The target is a globin from Planctomycetota, possibly one domain of a larger protein: MLPLGQSDSTPTATIFQRLGGAEPFWRIARAFYGRIDKHTDLRPMFPADLEEPIRNQAEFLMQYFGGPQDYSNRKGHPRLRMRHAPYKIGVAERNWWMDTMRLALEDAAIPEPERGEMIKYFEHVATFLINTD

The starting design is an 80-residue minibinder: SEEEALEEFERRLKESKNLDEFVRIVKEYLRKQGFDPDSKEVRRMLKNFARLINGGKSAMTFEEGVEFFIPMFRYFYYDQ

The site combines a largely aromatic helical surface (target F60, Y64, Y71, Y121, H124, F128) with two loops, H77 to H84 and I130 to D133. The binder's fourth helix lies across the aromatic surface, and its third runs toward the target's C-terminus. All structures and binding effects here are model predictions, and experiments might show otherwise. Mutations always refer to the binder.

Trial 1 is F35L/F68Y/Y75K. F35 touches target L80 and M82, F68 sits among target Y121, H124, V125 and F128, and Y75 meets target N56, F60 and Y71. Predicted affinity goes down, and the variant has no reliable placement. A hydroxyl or a charge may be unwelcome on the aromatic surface.

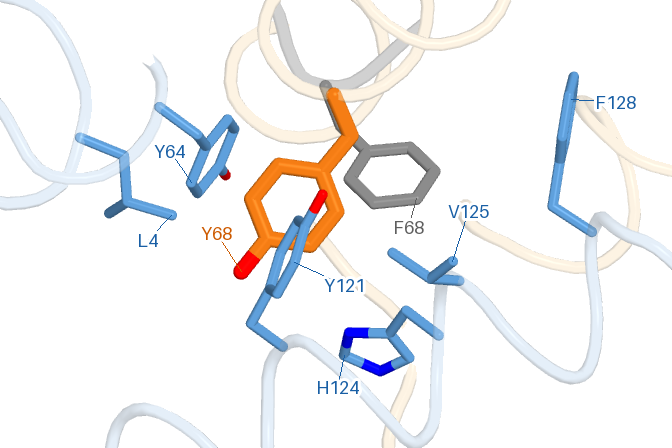
F68Y near target Y121, H124, V125 and F128, with the old side chain gray, the new one orange and target residues blue. In every panel, a dashed line is a polar contact in that particular model; some don't hold up in repeat predictions, and the text doesn't count them.

Trial 2 is E3V/N48K/F69M. E3 touches target H77, N48 hydrogen-bonds to the backbone of target F128 and I130, and F69 contacts target F128. In silico, affinity declines relative to the starting design, with no dependable binding geometry. Lysine may be unable to reproduce the short amide's bonds.

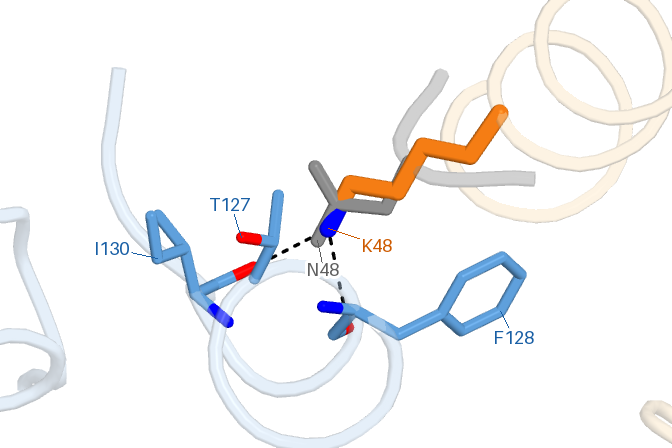
N48K beside target T127, F128 and I130.

Trial 3, F68H/F69N/Y75F, changes the two phenylalanines against target F128 and the tyrosine against target N56, F60 and Y71. If tested, it should come out behind the starting design. Its position is uncertain, plausibly because polar side chains cover target F128 poorly.

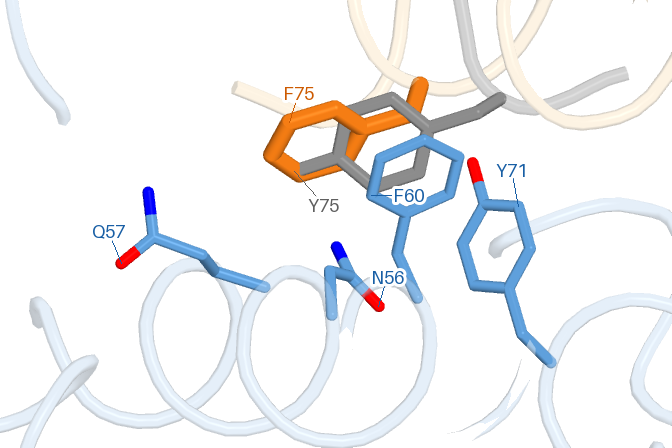
Y75F near target N56, Q57, F60 and Y71.

Trial 4 is L30I/R51K/F76Y. L30 grazes target L80, R51 rests on target T127, and F76 touches target F128 and L129. Computed affinity turns out about the same. I30 still grazes the loop, while K51 has no lasting partner. Y76 keeps target L129 and trades F128 for a hydrogen bond from its own backbone to target R83, and binder M72 leaves target F60. Gain and losses may cancel, and the starting design stays.

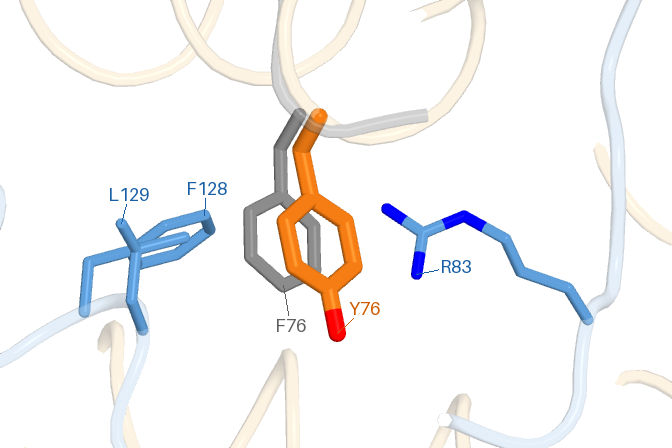
F76Y with target R83, F128 and L129.

Trial 5 is N48Y/D79E. N48 bonds to the backbone of target F128 and I130, and D79 forms a salt bridge with target R81. Predicted affinity falls, and no convincing complex emerges. Since glutamate preserves the charge, the bulky ring at 48 is the likelier cause.

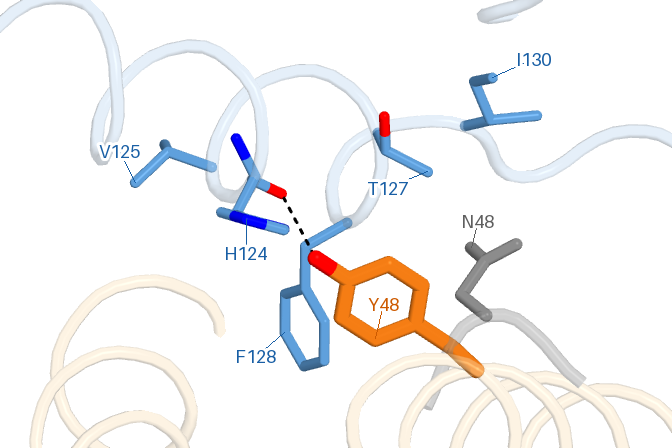
N48Y near target H124, T127, F128 and I130.

Trial 6 is K40I/R51K/F73L. K40 brushes target D133, R51 touches target T127, and F73 touches target L80. In silico, affinity is about on par with the starting design, which stays. None of the new residues engages the target consistently, and binder R44 loses target I130, suggesting these contacts contribute little.

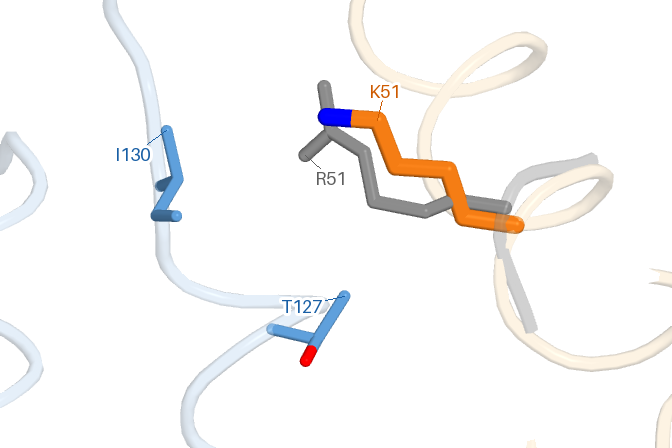
R51K beside target T127 and I130.

Trial 7 is F35Y/R44N/Y78I. F35 lies against target L80 and M82, R44 against target I130 and N131, and Y78 against target P78. If tested, it should come out ahead, and it becomes the best design so far. Y35 hydrogen-bonds to the backbone of target L80 and M82, N44 bonds to that of target I130, and I78 spans target P78, R79 and L80. Satisfying exposed loop backbone probably helps, though the credit cannot be divided.

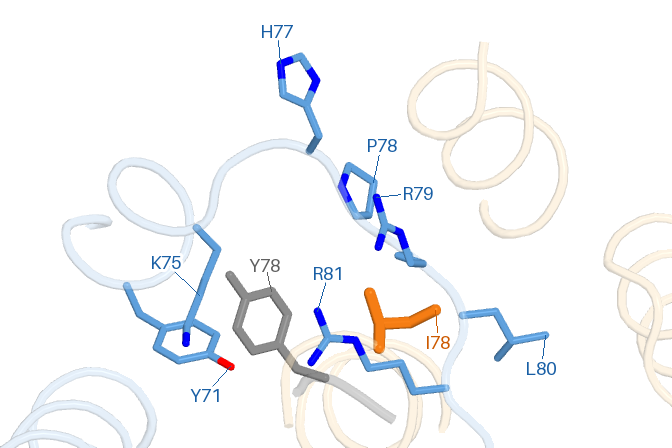
Y78I along target P78, R79, L80 and R81.

Trial 8 is R51Q/Y77S. R51 now hydrogen-bonds to target T132, while Y77 touches target M82 and F128 and pairs backbones with target R81. Modelled affinity turns out far lower, without a trustworthy pose. Position 51 tolerated lysine earlier, so the lost ring at 77 is the stronger suspect.

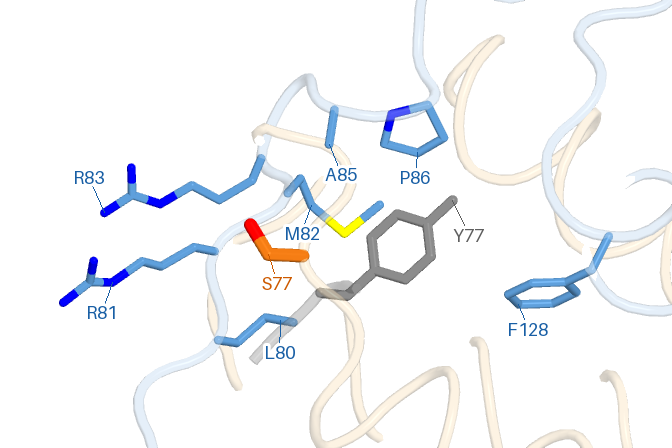
Y77S, laid onto the earlier design's pose, near target R81, M82 and F128.

Trial 9 is K40S/N44K. K40 skims target D133, and N44 bonds to the backbone of target I130. Predicted affinity goes down. S40 finds no stable partner, K44 bonds to the backbone of target N131 instead, and binder D79 loses a hydrogen bond to target Y71. A short amide may fit position 44 better than a long cation.

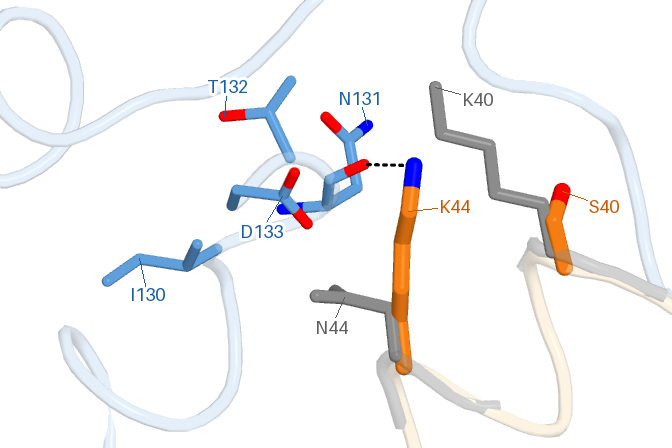
N44K and K40S with target I130, N131, T132 and D133.

Trial 10 is K40E/N48S/I78Y. K40 lies at the edge of target D133, N48 bonds to the backbone of target T127, F128 and I130, and I78 covers target P78 to L80. In silico, affinity declines relative to the best design so far. E40 makes no lasting contact, and Y78 keeps the same partners. S48 retains the bonds to target F128 and I130 but loses T127, and binder N44 shifts its bond to target N131. Serine may be too short to hold this arrangement.

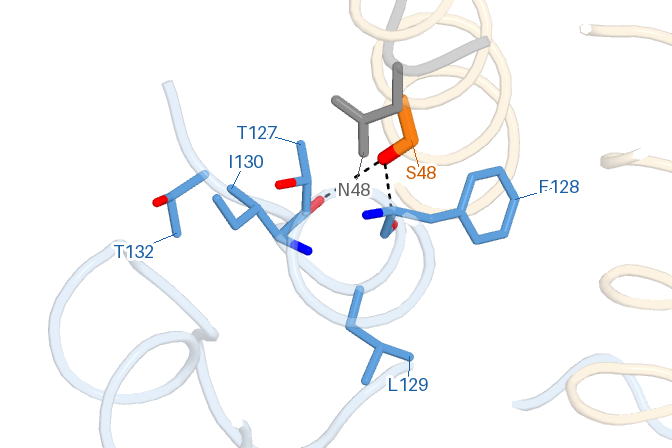
N48S with target T127, F128 and I130.

Trial 11 is Q33M/N48L/Y77L. Q33 touches target L80, N48 bonds to the target backbone around F128, and Y77 contacts target M82 and F128. If tested, it should come out far behind the best design so far. No reliable placement is found. Leucine offers neither an amide at 48 nor a ring at 77, and either loss could matter.

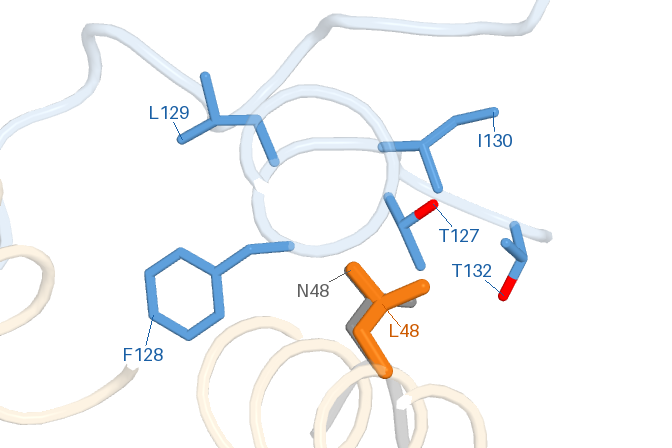
N48L, laid onto the earlier design's pose, beside target T127, F128 and I130.

Trial 12 is K57E/S58N, in a binder loop. K57 has no regular partner, and the backbone of S58 hydrogen-bonds to target H124. Computed affinity turns out higher, and both mutations are carried forward. E57 stays free and N58 keeps the bond, so their contacts do not explain the gain. Elsewhere, binder R51 and F76 regain target T127 and F128 respectively, while other contacts lapse.

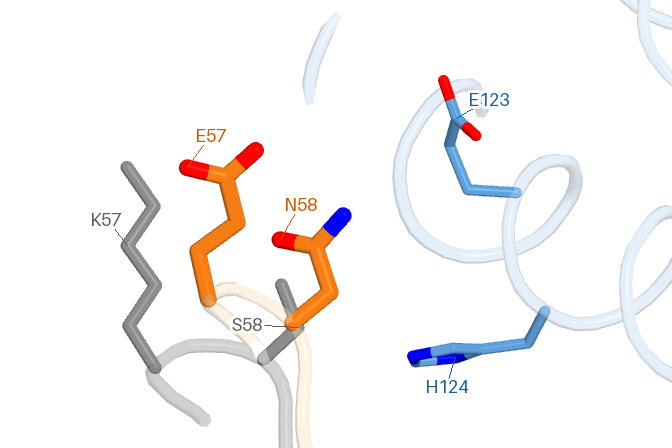
S58N and K57E near target E123 and H124.

Trial 13 is E2D/Y35F/F68S. E2 grazes target H77 to R79, Y35 bonds to the backbone of target L80 and M82, and F68 sits among target Y121, H124, V125 and F128. Predicted affinity drops steeply, and the pose becomes uncertain. Phenylalanine at 35 loses the hydroxyl but supported a pose in the starting design, so the gap left by S68 probably matters more.

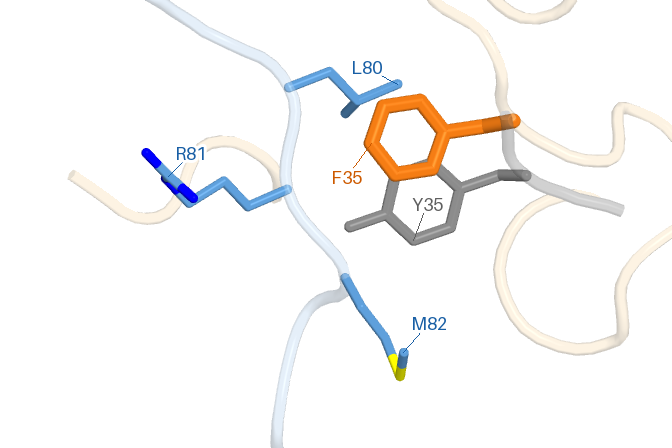
Y35F beside target L80, R81 and M82.

Trial 14 is K14R/F76L. K14 has no persistent target contact, and F76 touches target F128 and L129. In silico, affinity improves over the best design so far, and both mutations are kept. R14 remains unengaged, and L76 holds the same partners. Binder Y29 reaches target L80, and binder D79 leaves target Y71 and pairs backbones with target R79. The smaller leucine may let the interface settle differently, though its effect is not isolated.

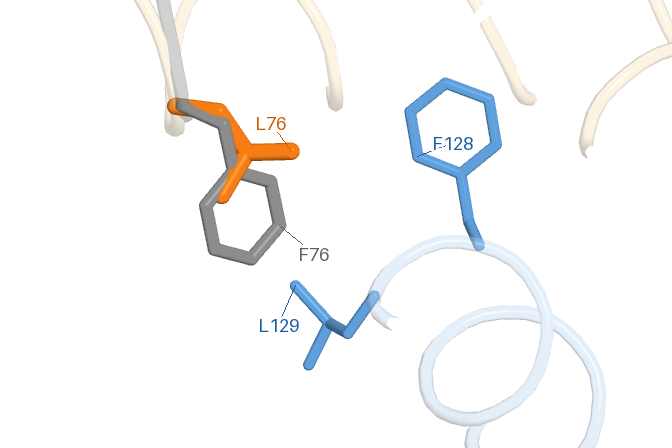
F76L against target F128 and L129.

Trial 15 is M45F/N48K. Both original residues touch target F128, and N48 bonds to the backbone of target F128 and I130. If tested, it should come out behind the best design so far. F45 only skims target F128, K48 touches target F128 and N131 without hydrogen-bonding, and binder N44 loses its bond too. Losing these backbone anchors is the likely cost.

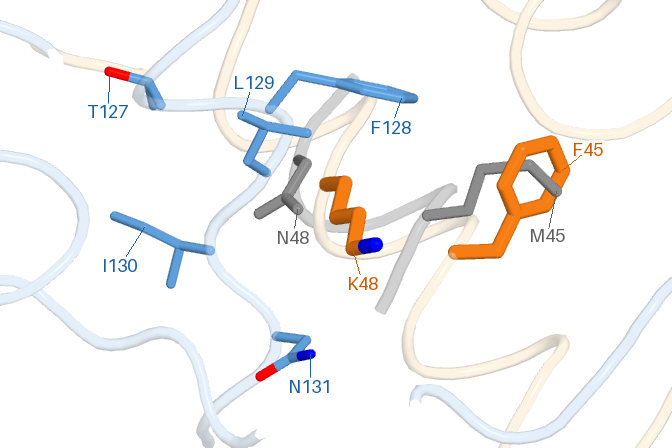
N48K and M45F with target F128, I130 and N131.

Trial 16 is E3Q/F68L. E3 now touches target P78, and F68 contacts target Y121, H124, V125 and F128. Modelled affinity turns out much lower. Q3 keeps its partner, but L68 reaches only target Y121, and binder M45 slips off target F128. Hydrophobicity alone seems insufficient at 68 without the ring's breadth.

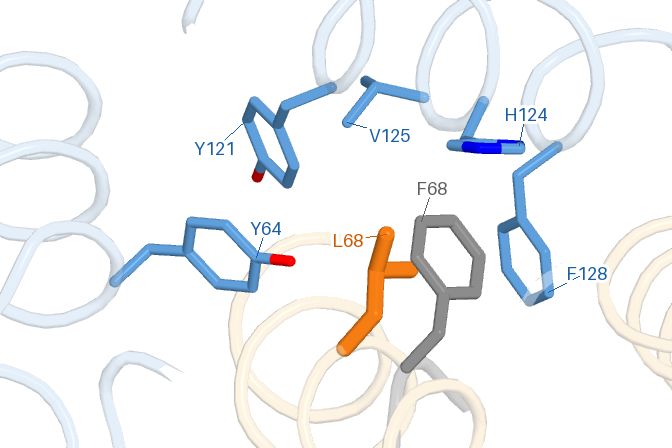
F68L among target Y121, H124, V125 and F128.

The best design overall comes from trial 14 and carries K14R/F35Y/R44N/K57E/S58N/F76L/Y78I. It has a confidently modelled interface and is predicted to bind far better than the start: SEEEALEEFERRLRESKNLDEFVRIVKEYLRKQGYDPDSKEVRNMLKNFARLINGGENAMTFEEGVEFFIPMFRYLYIDQ

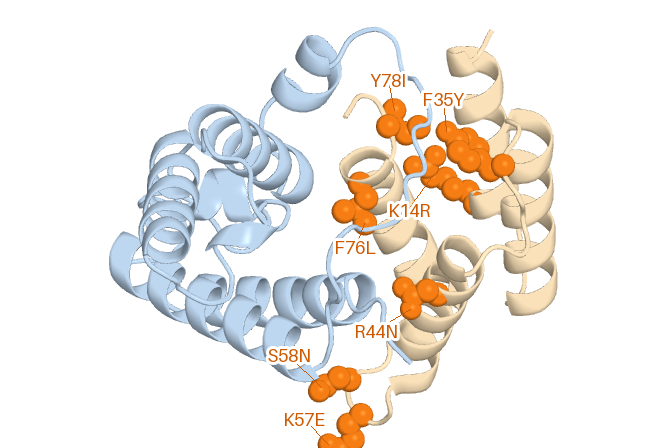
The final complex, with the target pale blue, the binder pale orange and side chains that differ from the start as orange spheres.

The predictions favor hydrophobic cover around target F128, from binder M45, F68, F69, M72 and L76, with binder P71 and Y75 against target F60. Position 68 appears to need phenylalanine, since every variant with tyrosine, histidine, serine or leucine there fares worse. Position 76 needs no ring.

At the loops, the predictions favor side chains that bond to target backbone: binder N48 to F128 and I130, binder N44 to I130, and binder Y35 to L80 and M82. Binder Y77 and I78 add nonpolar cover along target P78 to M82. Positions 51 and 73 look more forgiving, and E57 and N58 are worth keeping although their benefit is unexplained. The changes to avoid are replacing F68 or N48, removing the ring at 77 and putting a long cation at 44, bearing in mind that each was tried only alongside other mutations.